The starting design is an 80-residue helical minibinder that lays its third helix across a largely hydrophobic patch of a YybH family protein from an unclassified Micromonospora. All structures here are computed, and every verdict on binding comes from a prediction, not a measurement.

Target: MKKVAAAISMLALGGMLVGPLRSEPVAAHGKPAGHGGDRVCAKRFTDTVRQRDAAWDARDLDKLMTYYRPDAVEIDPSGAYHEDREAITEHLGMLFQLEFESVFTEQKRIVDGCDTALLVLDSRFTAPAIGLDQHFVTAQTFTYEQGRWRLLLAANTMLPA

Starting design: SSEAGREAVRRRRELNRQMEELLDEADESAPEDAPEYAEEYRELVAEYNALRSRGPPSGDEVRAFAKNAFRAIKLINKIQ

Along that helix, Val62 and Ala66 meet target Met158, Phe65 and Ala69 cover target residues Ile130 to Leu132, and Phe70 lies against target Pro77, Ser78, His91 and Leu132. Farther along, Ile73, Ile76 and Asn77 face the target's Met94 to Leu98 stretch.

Trial 1, Ala69Phe, comes out far behind the starting design in the prediction. The alanine's methyl sits against target Ile130 and Leu132, and with a ring there the binder cannot be placed reliably, probably for lack of room.

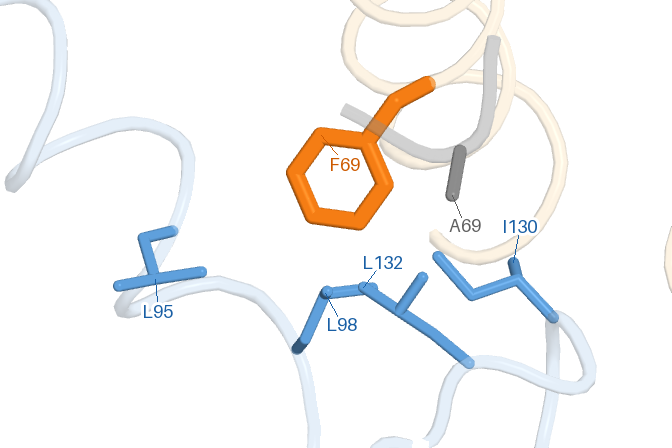
Ala69Phe, with the old side chain gray, the new one orange, and target Leu95, Leu98, Ile130 and Leu132 blue. Here and below, any dashes link polar atoms that lie close in one sampled model; the text counts only contacts that most of the models share.

Trial 2, Ala66Asp with Lys74Arg, is expected to be a weaker binder. Ala66 touches target Ser78 and Met158, whereas Lys74 has no steady partner. The variant's placement is uncertain; burying a carboxylate at 66 is a plausible cause.

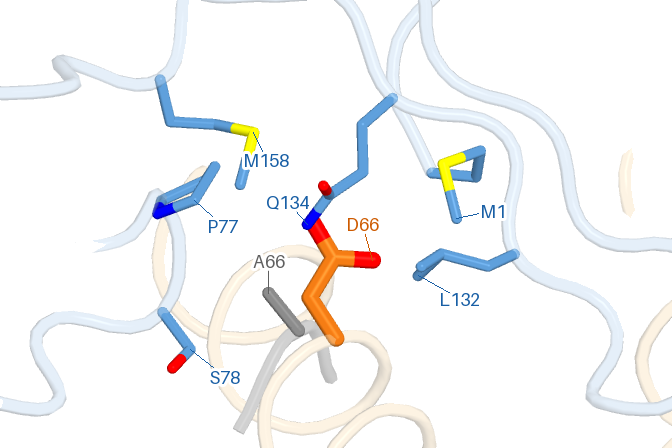
Ala66Asp beside target Ser78, Leu132 and Met158.

In trial 3, Arg52Glu, Ala69Ser and Asn77Met, the modelled interface deteriorates sharply, leaving no dependable arrangement. Serine brings a hydroxyl to a hydrophobic contact, methionine cannot reproduce Asn77's hydrogen bond to the target Met94 backbone, and the charge reverses on helix 2 near target Gln134. Any of these could contribute.

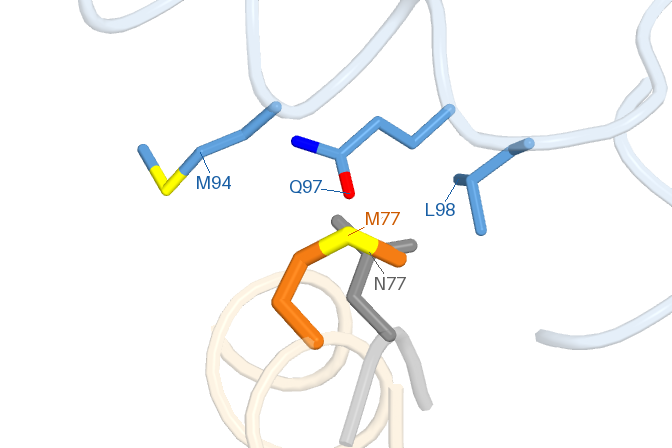
Asn77Met beside target Met94, Gln97 and Leu98.

Trial 4 combines Ala66Asn, Ala69Val and Ile73Leu and is predicted to destabilize the complex greatly. Both alanines grow, and the side chain nestled among target Met94, Leu95, Leu98 and Ile130 changes shape. Crowding seems likely, though there is no trustworthy geometry to inspect.

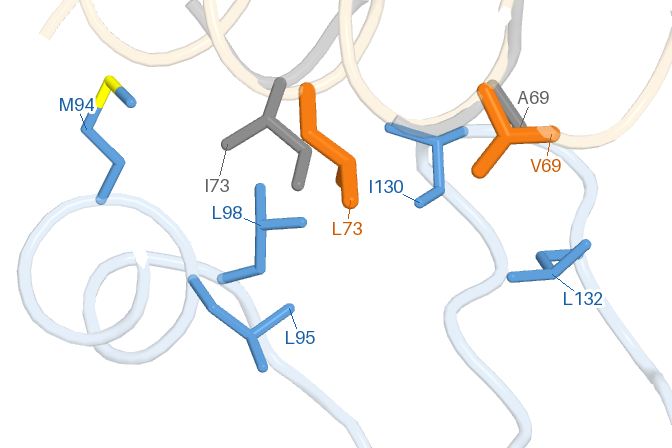
Ile73Leu and Ala69Val, overlaid on the earlier pose, with target Met94, Leu95, Ile130 and Leu132.

With Ala64Glu and Asn77Leu in trial 5, the modelled interface improves, and this becomes the reference. Leu77 trades the backbone hydrogen bond for nonpolar contact with target Met94 and still touches Gln97, while position 64 stays off the target. On helix 2, Asn49 and Arg52 gain hydrogen bonds to the target's Gly131 backbone and Gln134, respectively. Leucine is the likelier contributor, but is not tested alone.

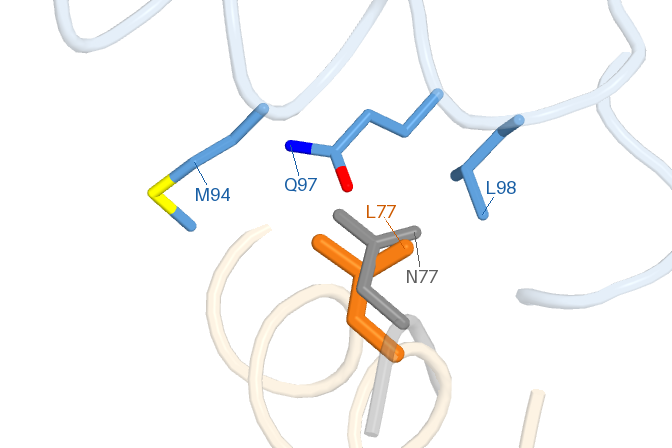
Asn77Leu beside target Met94, Gln97 and Leu98.

Trial 6, Val62Leu, Phe70Tyr and Ile76Val, is expected to be a stronger binder, and all three carry forward. Tyr70 keeps an aromatic ring against target Ser78, His91 and Leu132, meets Asp76, and hydrogen-bonds to Gln134. The longer Leu62 reaches target Ala161 besides Met158 and Pro160, while position 76 remains marginal. Arg52 loses its bond to target Gln134.

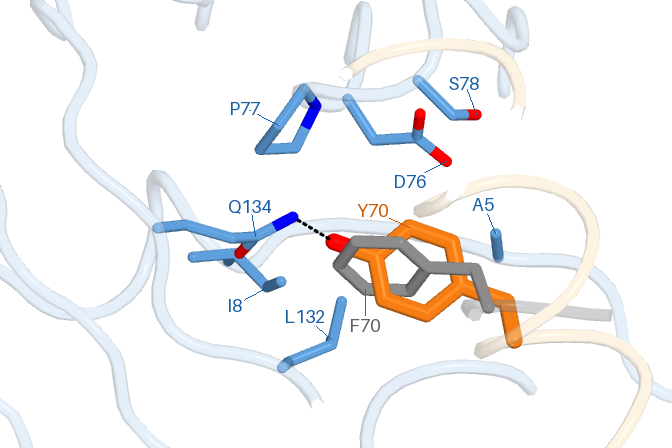
Phe70Tyr among target Asp76, Ser78, Leu132 and Gln134.

Trial 7 brings Pro57Met, Ala69Arg and Ile73Val and falls far behind in the prediction, with no convincing docking. Arginine presumably fits poorly against target Ile130 and Leu132, but valine also shortens a central hydrophobic side chain, and the loop proline touching target Ala161 is gone.

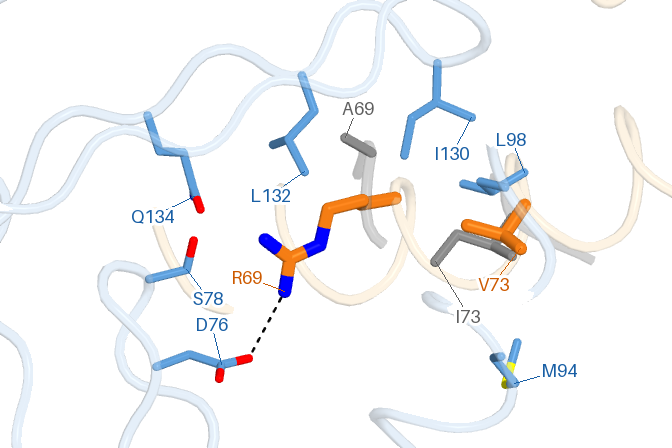
Ile73Val and Ala69Arg with target Met94, Leu98, Ile130 and Leu132.

In trial 8, Arg52Gln, Ala72Gly and Lys74Arg are predicted to destabilize the complex. Gln52 lacks the hydrogen bond that arginine now makes to the target Asp133 backbone, and glycine may loosen helix 3. Arg74 rests on target Met94 just as lysine does.

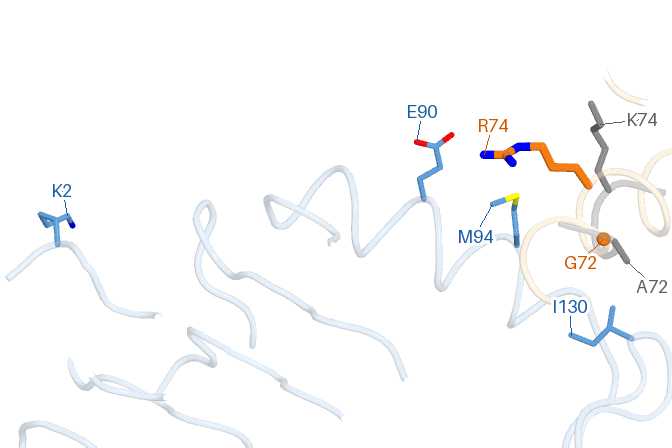
Lys74Arg and Ala72Gly near target Glu90, Met94 and Ile130.

Trial 9, Arg54Leu, Val76Ile and Gln80Arg, comes out about level in the prediction, so the reference stays. Position 54 has no steady partner, and 76 and 80 only graze the rim around target Ala129 before and after, which may explain the tolerance.

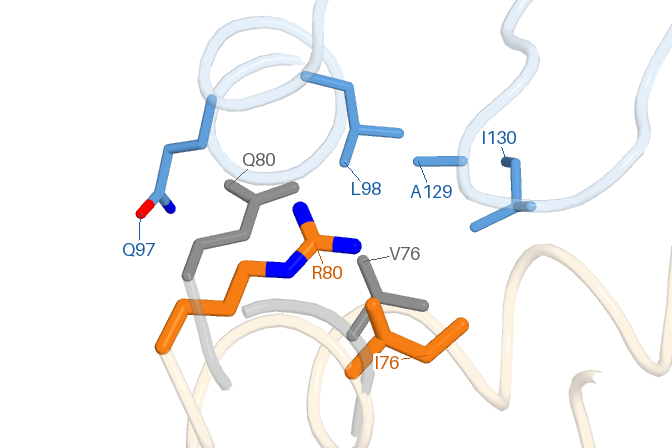
Val76Ile and Gln80Arg near target Gln97, Leu98, Ala129 and Ile130.

Trial 10, Arg52Asn, Tyr70Asn and Gln80Glu, is expected to be a much weaker binder. Asn70 hydrogen-bonds to target Asp76 but gives up the ring's packing and its bond to target Gln134, and positions 52 and 80 disengage. A small polar group seems a poor replacement for that aromatic surface.

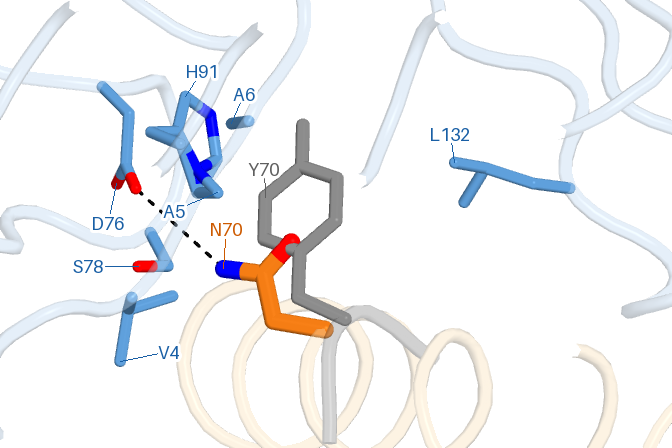
Tyr70Asn among target Asp76, Ser78, His91 and Leu132.

With Ala66Asn, Tyr70Phe and Ala72Val in trial 11, the modelled interface deteriorates severely, and the binder's position becomes uncertain. The hydroxyl serving target Gln134 disappears, but earlier designs dock with phenylalanine, so added bulk at 66 or 72, beside target Ser78 and Ile130 respectively, is also suspect.

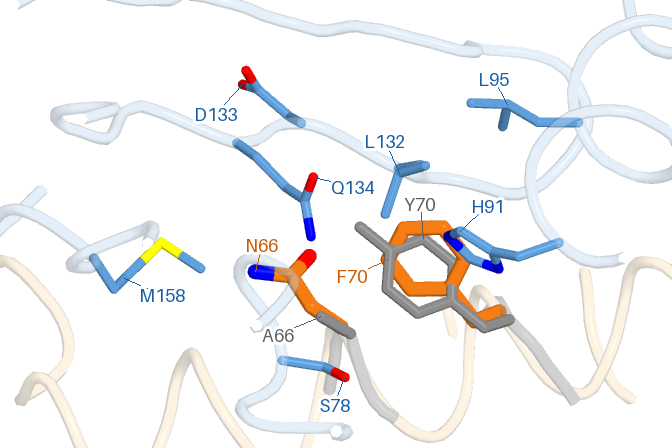
Tyr70Phe and Ala66Asn with target Ser78, His91, Gln134 and Met158.

Trial 12, Arg52Lys, Leu62Met and Ala66His, comes out behind in the prediction. His66 adds contacts with target Leu132 and Met158 and a hydrogen bond to Gln134. These apparently fail to offset the losses: Lys52 lets go of target Asp133, and Met62 of target Pro160 and Ala161.

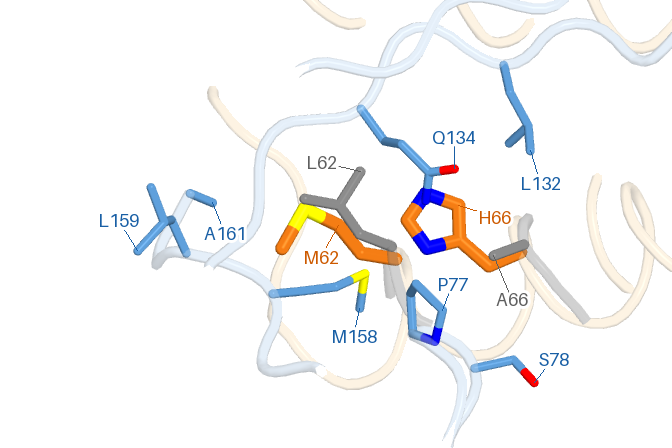
Ala66His and Leu62Met with target Ser78, Gln134, Met158 and Ala161.

Trial 13, Met19Ile alone, is predicted to stabilize the complex and becomes the reference. Neither residue at this helix 1 position touches the target steadily, yet on helix 2 Tyr41 now meets target Ile130 and bonds to its backbone, and Val45 meets target Gly131. The effect is presumably indirect, through repacking within the binder.

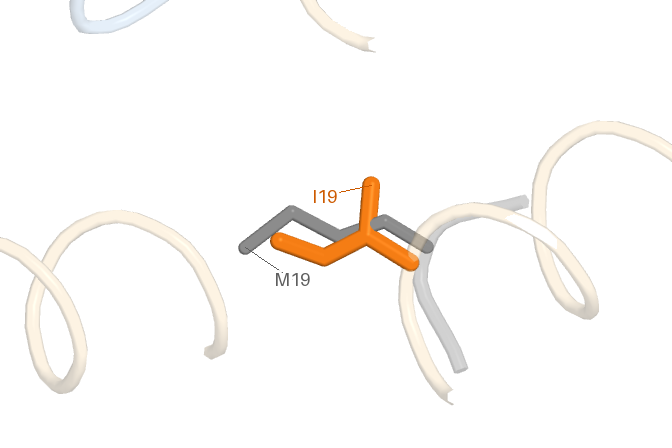
Met19Ile, with no target residue near enough to draw.

Trial 14, Glu7Arg, Glu25Arg and Lys67Arg, comes out ahead in the prediction, and all three are kept. Where lysine only brushes target Ser78, Arg67 hydrogen-bonds to its backbone, a natural role for a guanidinium group. The helix 1 substitutions make no steady contact, though their change of charge may also matter.

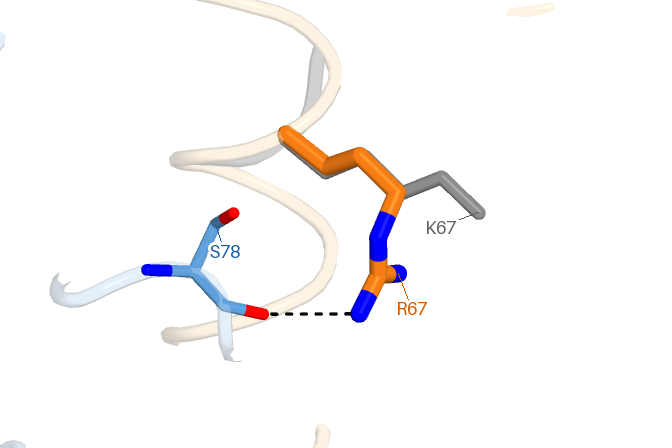
Lys67Arg beside target Ser78.

In trial 15, Pro57Met, Phe65Val and Ala69Met, the modelled interface deteriorates. Val65 falls short of target Gly131 and Leu132, which Met69 now covers at the expense of target Ile130, and position 57 loses a glancing contact. The smaller neighbour may make room for methionine, since this variant still docks.

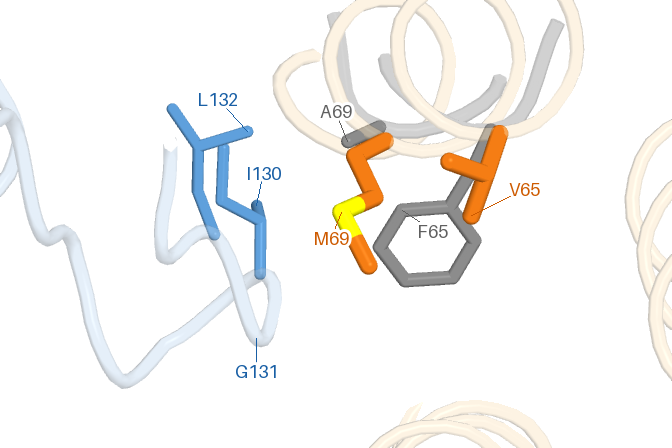
Ala69Met and Phe65Val with target Ile130, Gly131 and Leu132.

The best design is that of trial 14, predicted to be a far stronger binder than the start, with a confidently modelled interface. It carries Glu7Arg, Met19Ile, Glu25Arg, Val62Leu, Ala64Glu, Lys67Arg, Phe70Tyr, Ile76Val and Asn77Leu.

Final design: SSEAGRRAVRRRRELNRQIEELLDRADESAPEDAPEYAEEYRELVAEYNALRSRGPPSGDELREFARNAYRAIKLVLKIQ

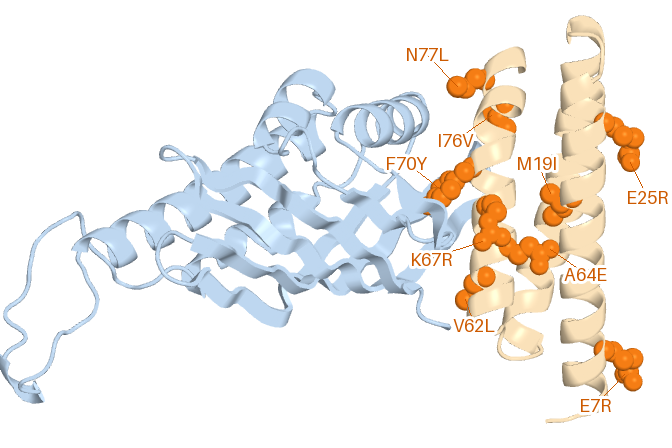
The final complex, target pale blue and binder pale orange, with side chains that differ from the start as orange spheres.

For this target, the predictions favor a close-fitting hydrophobic face on helix 3: leucine at 62 against target Met158 and Pro160, phenylalanine at 65 over Gly131 and Leu132, tyrosine at 70 for both packing and a bond to Gln134, isoleucine at 73 by Met94 and Leu95, and leucine at 77 by Gln97. Around that face they favor hydrogen bonds to the target backbone from binder Tyr41, Asn49, Arg52 and Arg67, with Ile19 apparently helping from behind. Positions 76 and 80 look tolerant.

The predictions also favor keeping alanine at 66 and 69, since every variant with something larger or more polar there falls behind. Removing the ring at 65 or 70, or replacing Arg52 or Ile73, likewise appears best avoided. Only Ala69Phe and Met19Ile are tested singly, so the other preferences are inferred from substitutions made together.